The binder covers a surface of a DUF3850 domain-containing protein from a marine sediment metagenome, made up of several strands, neighbouring loops and the target's C-terminal tail. All structures and binding outcomes here come from computer prediction, not from measurement.

Target sequence: MTIHFLKTDHETYRNMESGEKTFDYRKNDRDFKVRDKVTLRDYFPDIRGRYTQEYDVYGSSIDFEITYILYGGKYGLPDNYCIMQLKRLRGMYYG

Starting binder: GLTEKDVEKIVKNGSVEEVWDLLSDVRNNPRFLIVVIKTAIERFKKTKDKTLKKIIVYSARSILAKNYKREKDPEILKQYDELFDAIEEVKKQ

Co-folded model of the target and the binder:
Amino acid sequence: MTIHFLKTDHETYRNMESGEKTFDYRKNDRDFKVRDKVTLRDYFPDIRGRYTQEYDVYGSSIDFEITYILYGGKYGLPDNYCIMQLKRLRGMYYG
Amino acid sequence: GLTEKDVEKIVKNGSVEEVWDLLSDVRNNPRFLIVVIKTAIERFKKTKDKTLKKIIVYSARSILAKNYKREKDPEILKQYDELFDAIEEVKKQ
């Protein structure tokens, strides 16, 4: 079981954060497996974190578990790509 | 139930994956969150574990920032400010 820290473009990050998007499509270059953990990092490549409307750009991230992977090579998906279903982690101990 | 001492022991002795899981589990509890992040930083200072660094700089920082926006207790906010400073020092290492 592995923790993957992935750069994510800002548009995708916002949609994943809101729950509008629940999957991630990318190159399968890290041996992604079901039940692996994923931290998506909000990536702004050109400004020191005060560039846009994002609250805490250089430190912003969200955490998921991979619950399903569609590997490439079928349905028109390239062989070296995959689509990962990501379940948002919500926490258990409130205080 | 889970105590602050239990939380501290898990962060000191557990795998980095267990630390990541615990951080996720306690993300909405200010007191447990403070213990996890403080103890994780102390562990990083001793071990220099690269995965733990990423957990602190990315996951912990983001959770802390979200909690900061909704926190009203000035004593908790002061502790959060101290943790932000400590996380910046971790990031530089």
């Amino acid at each position: 079981m592995t923790i993957h820290f992935l750069k994510t473009d800002h548009e995708t990050y916002r949609n994943m954060e809101s729950g509008e998007k629940t999957f991630d499509y990318r190159k399968n270059d890290r041996d992604f497996k079901v039940r692996d953990k994923v931290t998506l990092r909000d990536y702004f490549p050109d400004i020191r974190g005060r560039y846009t409307q994002e609250y805490d750009v250089y430190g912003s991230s969200i955490d998921f578990e991979i619950t399903y992977i569609l590997y490439g090579g079928k349905y028109g998906l390239p062989d070296n790509y995959c689509i990962m279903q990501l379940k948002r982690l919500r926490g258990m101990y409130y205080g | 139930g889970l105590t602050e001492k239990d939380v501290e022991k898990i962060v000191k002795n557990g795998s980095v994956e267990e630390v990541w899981d615990l951080l996720s589990d306690v993300r909405n509890n200010p007191r447990f969150l403070i213990v996890v992040i403080k103890t994780a930083i102390e562990r990083f200072k001793k071990t220099k574990d690269k995965t733990l660094k990423k957990i602190i700089v990315y996951s912990a920082r983001s959770i802390l920032a979200k909690n900061y926006k909704r926190e009203k207790d000035p004593e908790i906010l002061k502790q959060y400010d101290e943790l932000f400073d400590a996380i910046e020092e971790v990031k530089k290492q």

Each candidate mutates the binder and is compared with the reference, the best design so far. Residues belong to the binder unless marked as the target's.

Is Asp25→Glu, with Lys69→Leu and Glu88→Asp, expected to enhance or reduce affinity?

Result: Expected to reduce it. In the reference, Asp25 in the second helix packs against target Met92 and Tyr93 and forms backbone hydrogen bonds with them, while the other two positions make no steady contact. The longer glutamate may disturb this pairing, but the candidate has no reliable pose to check.

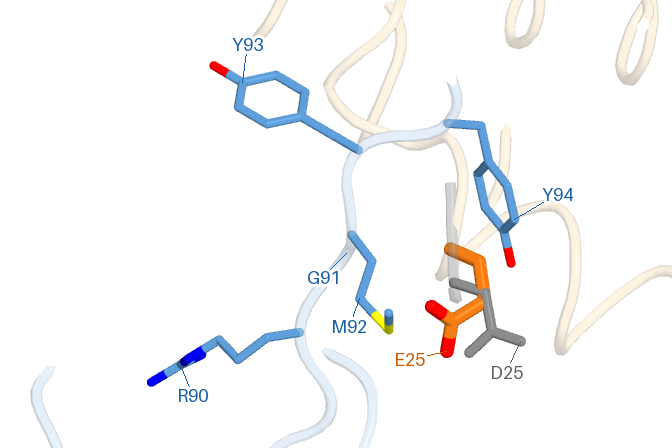
Asp25→Glu near target Met92 and Tyr93, with the old side chain gray, the new one orange and target residues blue. In every panel, a dashed line is a polar contact in that particular model; the text follows the consensus of the predictions, so the two can differ.

Do Thr51→Asn and Glu88→Ala rate as positive, negative or null for predicted affinity?

Result: Negative, most likely. Thr51, in the fourth helix, only grazes target Ile3 and Phe5, and Glu88 has no lasting partner. Such sparse contacts do not explain why the modelled complex becomes uncertain.

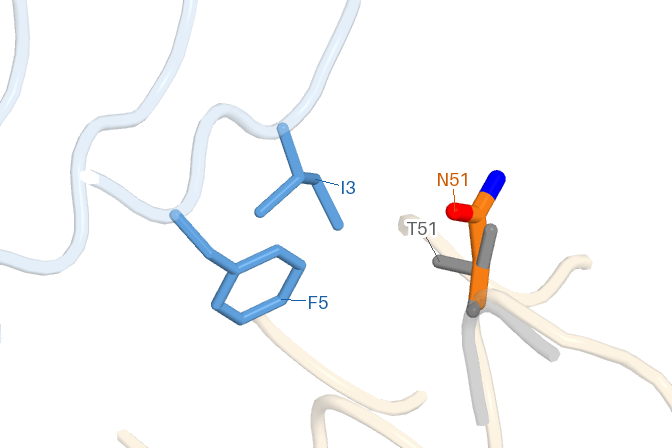
Thr51→Asn beside target Ile3 and Phe5.

If the budget covers only better binders, does Glu17→Met with Ile55→Asp qualify?

Result: It doesn't; predicted binding drops sharply. Glu17 rests on target Ile3, and Ile55 lightly touches target Ile3 and Phe5. No dependable pose emerges. A charge beside this hydrophobic patch is a plausible liability, though the two mutations are not separated.

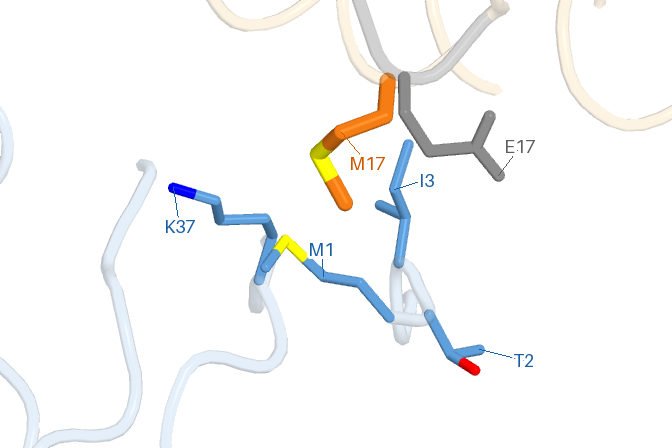
Glu17→Met, overlaid on the reference pose, near target Met1, Thr2, Ile3 and Lys37.

Suppose Ile63→Lys and Lys91→Ala are swapped in. Is that an upgrade?

Result: Yes, a predicted upgrade, and this becomes the reference. Ile63 hardly reaches target Asp63, whereas lysine forms a salt bridge with it. Ser24 gains a hydrogen bond to the same aspartate, and Arg27 gives up its bridge. In the fifth helix, Ala91 packs against target Tyr58, which Lys91 only brushed. Either mutation could contribute.

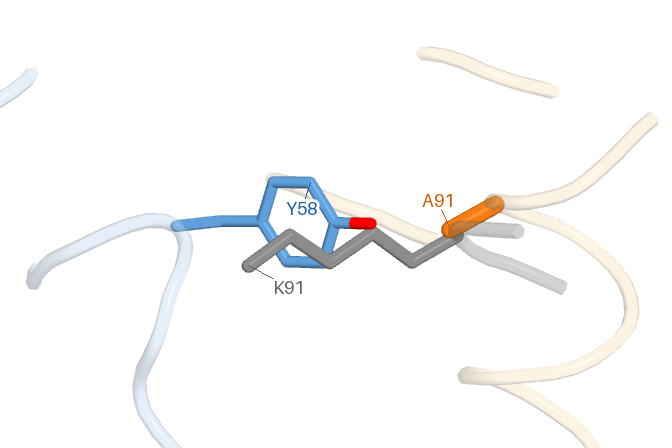
Lys91→Ala beside target Tyr58.

Should Arg27→Gly, Asn28→Ser and Val57→Asp enhance or reduce affinity?

Result: They are expected to reduce it. In the loop after the second helix, glycine loses Arg27's hydrogen bond to the target Leu89 backbone and its packing on target Arg90 and Gly91. Ser28 still lies against target Tyr94, but Asp57 loses valine's contact with target Tyr58. Both losses may matter.

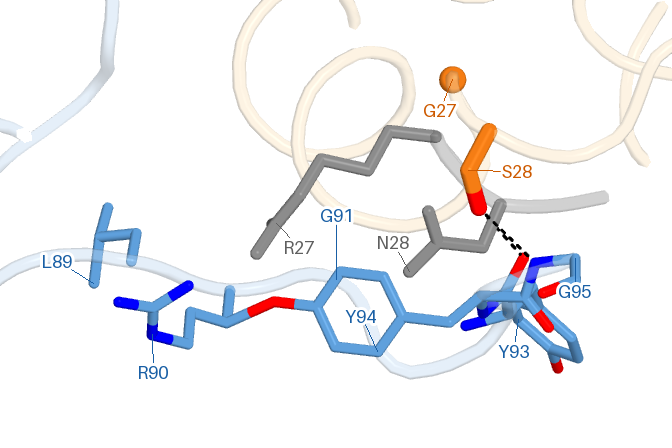
Arg27→Gly and Asn28→Ser near target Leu89, Arg90, Gly91 and Tyr94.

Are Ser15→Thr, Asn29→His and Tyr58→Phe positive, negative or null for modelled affinity?

Result: Positive, most likely, and all three carry forward. His29 gives up a hydrogen bond to the target Tyr94 backbone but extends its packing from target Tyr94 and Gly95 to Tyr93. Phe58 stays against target Phe5 and Arg41 while losing target Tyr58. Position 15 makes no steady contact in either form. Broader coverage of the tail may help, but no mutation is isolated.

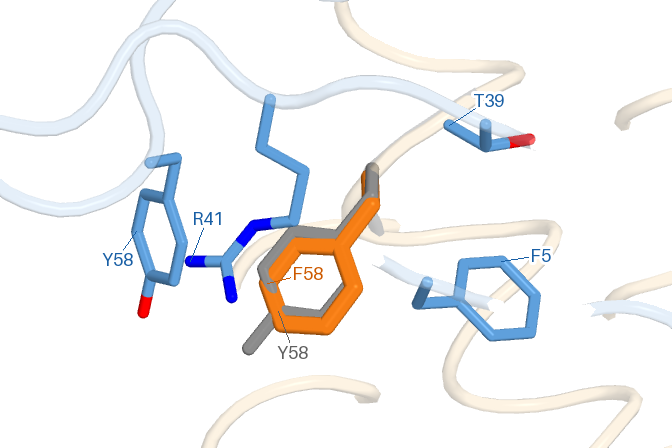
Tyr58→Phe among target Phe5, Thr39, Arg41 and Tyr58.

Does Trp20→Tyr with Thr51→Ser earn a place on a budget reserved for improvements?

Result: It doesn't; predicted binding goes down. Like tryptophan, Tyr20 packs against target Ile3, Lys37, Asp63 and Leu89 and hydrogen-bonds to target Thr39, and it adds a bond to target Asp63. Ser51 loses a faint touch on target Ile3 and Phe5. The smaller ring may fill the site less well, despite the extra bond.

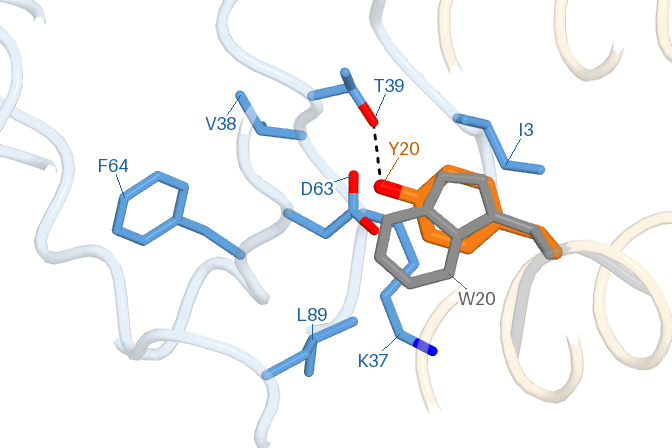
Trp20→Tyr among target Ile3, Lys37, Thr39, Asp63 and Leu89.

Would swapping in His29→Phe and Ser59→Ala be an upgrade?

Result: No, a large predicted downgrade. His29 lies along target Tyr93 to Gly95, and Ser59 hydrogen-bonds to target Asp63. Both replacements remove polar groups, which may matter, but the candidate cannot be placed with confidence.

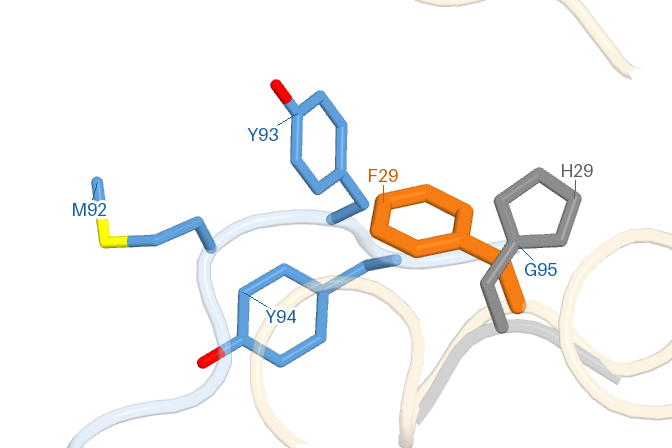
His29→Phe, overlaid on the reference pose, beside target Met92 to Gly95.

Is the pair Ile55→Met and Arg61→Glu expected to enhance or reduce affinity?

Result: Expected to reduce it greatly. Met55 keeps target Phe5 but loses target Ile3. Arg61 forms a salt bridge with target Asp56, whereas Glu61 finds no stable partner. Repulsion between the two acids is a reasonable inference.

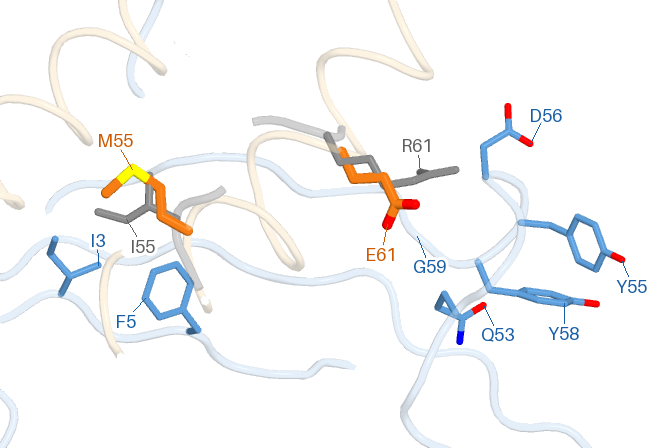
Ile55→Met and Arg61→Glu near target Ile3, Phe5 and Asp56.

How do Val16→Asp, Ser62→Phe and Lys66→Tyr rate for predicted affinity?

Result: Strongly negative, most likely. Val16 just reaches target Ile3. Ser62 sits against target Ser60 and Ser61, and both it and Lys66 hydrogen-bond to the target Ser61 backbone. Bulky rings may crowd this close approach, though no trustworthy pose is available to confirm that.

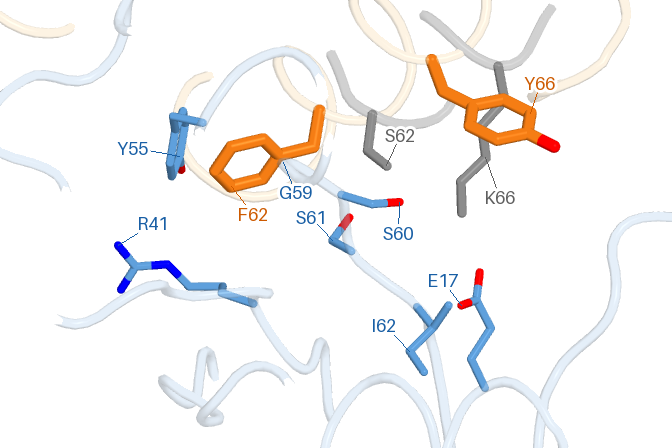
Ser62→Phe and Lys66→Tyr near target Ser60, Ser61 and Ile62.

With funds only for improvements, do Glu17→Tyr, Lys54→Asn and Arg61→Glu qualify?

Result: They don't; computed binding falls steeply. Glu17 touches target Ile3 and Lys37, while Tyr17 covers target Met1 to Ile3 and bonds to the target Met1 backbone. Asn54 retains lysine's contact with target Phe5. Glu61 trades the bridge to target Asp56 for a hydrogen bond to the target Val57 backbone. This second large drop with Glu61 casts suspicion on its charge.

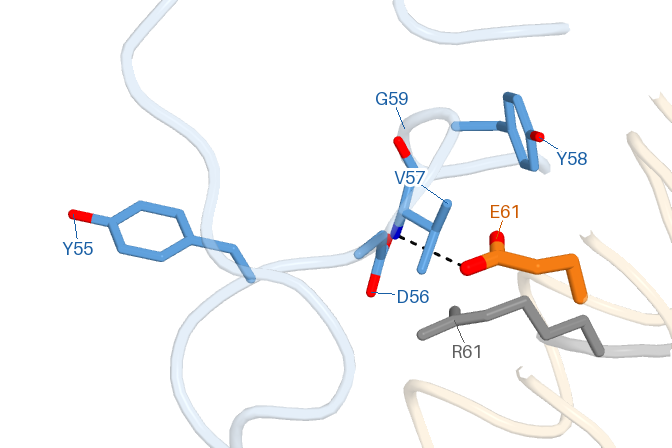
Arg61→Glu near target Asp56 and Val57.

Suppose Leu22→Met and Arg27→Gln go in. Is that an upgrade?

Result: Yes, the prediction improves, giving a new reference. Neither side chain at 22 engages the target steadily. Gln27 preserves the bond to the target Leu89 backbone and packs on target Gly91 as well as Arg90, while Asn28 regains a bond to the target Arg90 backbone. A neutral side chain may sit more comfortably beside that arginine.

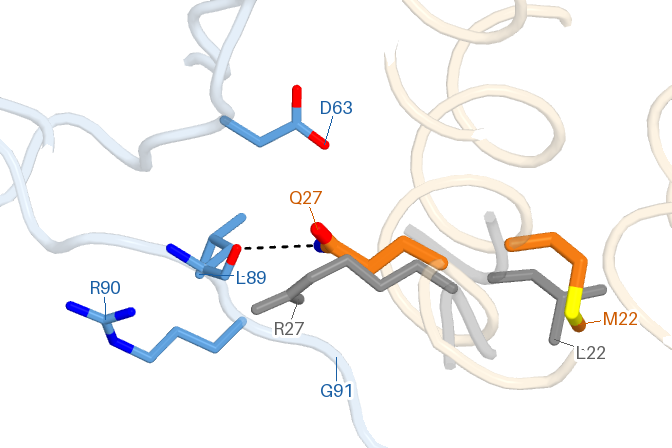
Arg27→Gln and Leu22→Met, with target Asp63, Leu89, Arg90 and Gly91.

Should His29→Tyr with Ile55→Trp enhance or reduce affinity?

Result: A large reduction is expected, with no credible pose. His29 covers target Tyr93 to Gly95, and Ile55 skims target Ile3 and Phe5. Either larger ring could be hard to accommodate, and both phenylalanine and tyrosine at 29 have now accompanied steep declines.

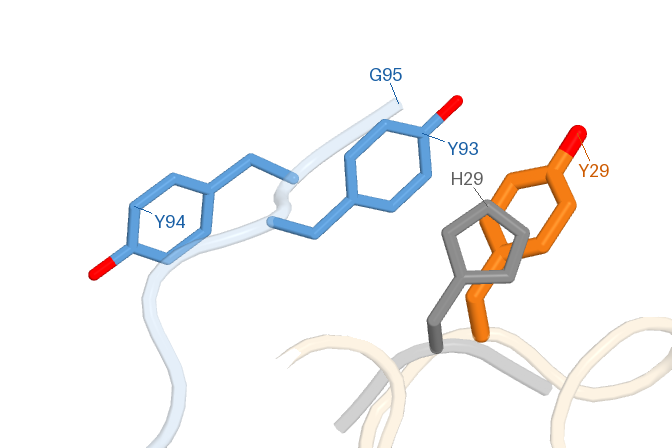
His29→Tyr beside target Tyr93, Tyr94 and Gly95.

Are His29→Asn and Phe58→Tyr positive, negative or null for predicted affinity?

Result: Null, most likely, so the reference stays. Asn29 replaces packing on target Tyr93 with a hydrogen bond to its backbone. Tyr58 keeps target Phe5 and Arg41, exchanging target Glu54 and Tyr55 for target Tyr58. Restoring both original residues makes little difference here, which cautions against crediting either for the earlier gain.

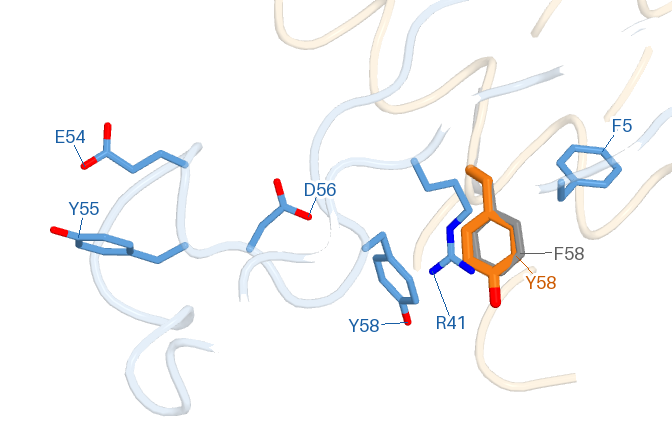
Phe58→Tyr near target Phe5, Arg41, Glu54, Tyr55 and Tyr58.

On the same budget, does Glu17→Met with Arg61→Asn qualify?

Result: It qualifies; predicted binding goes up, and it becomes the reference. Met17 adds target Thr2 and Lys37 to glutamate's contacts with target Met1 and Ile3, plausibly suiting this partly hydrophobic corner. Asn61 hydrogen-bonds to target Asp56, whereas Arg61 in the preceding reference bonds to the target Val57 backbone. Position 61 thus appears not to need a positive charge, and Met17's earlier poor showing points more towards its companion, Asp55.

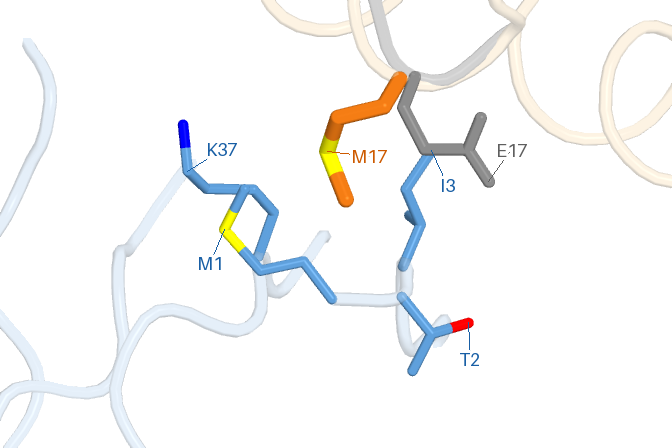
Glu17→Met beside target Met1, Thr2, Ile3 and Lys37.

Would Ile87→Glu with Glu88→Gln be an upgrade?

Result: No, more of a wash in the prediction, and neither is kept. Both fifth-helix positions merely graze target Tyr58 before and after, with Gln88 also brushing target Val57. New contacts from Tyr68, Asp81 and Phe84 to target Tyr55 bring no net gain.

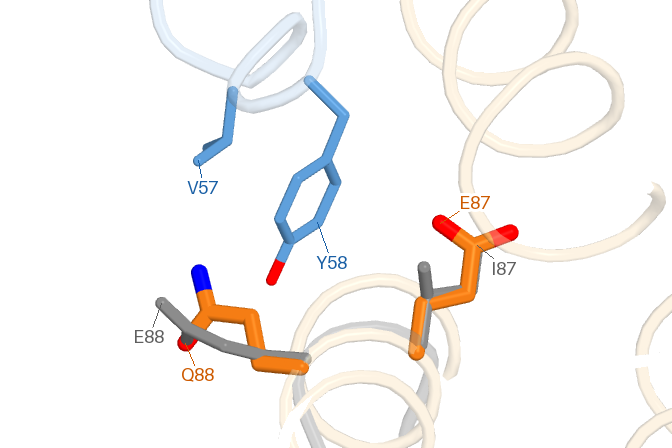
Ile87→Glu and Glu88→Gln near target Val57 and Tyr58.

The best design overall carries Ser15→Thr, Glu17→Met, Leu22→Met, Arg27→Gln, Asn29→His, Tyr58→Phe, Arg61→Asn, Ile63→Lys and Lys91→Ala. It is predicted to bind far better than the start, with a confidently modelled interface.

Final binder: GLTEKDVEKIVKNGTVMEVWDMLSDVQNHPRFLIVVIKTAIERFKKTKDKTLKKIIVFSANSKLAKNYKREKDPEILKQYDELFDAIEEVAKQ

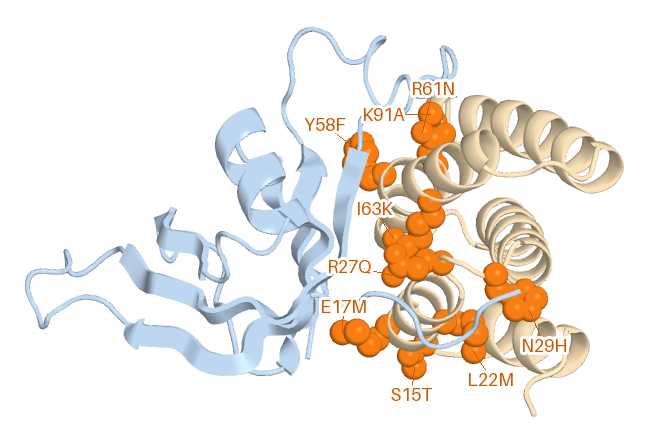
The final complex, with the target pale blue, the binder pale orange and side chains that differ from the start as orange spheres.

Because mutations came in groups, the preferences at single positions remain inferences. Around target Ile3 and Phe5, the predictions favor hydrophobic packing from Met17, Trp20, Ile55 and phenylalanine or tyrosine at 58. Along the target's strands and adjoining loop, they favor polar partners: Ser24 and Lys63 for target Asp63, Asp21 for target Lys37, neutral Asn61 for target Asp56, and small Ser62 with Lys66 for the target Ser61 backbone. Asp25, Gln27, Asn28 and histidine or asparagine at 29 hold the target's tail, while Val57 and Ala91 meet target Tyr58.

The predictions disfavor acids at 55, 57 and 61, glycine at 27, a smaller ring at 20, and bulky aromatics at 29, 55, 62 and 66.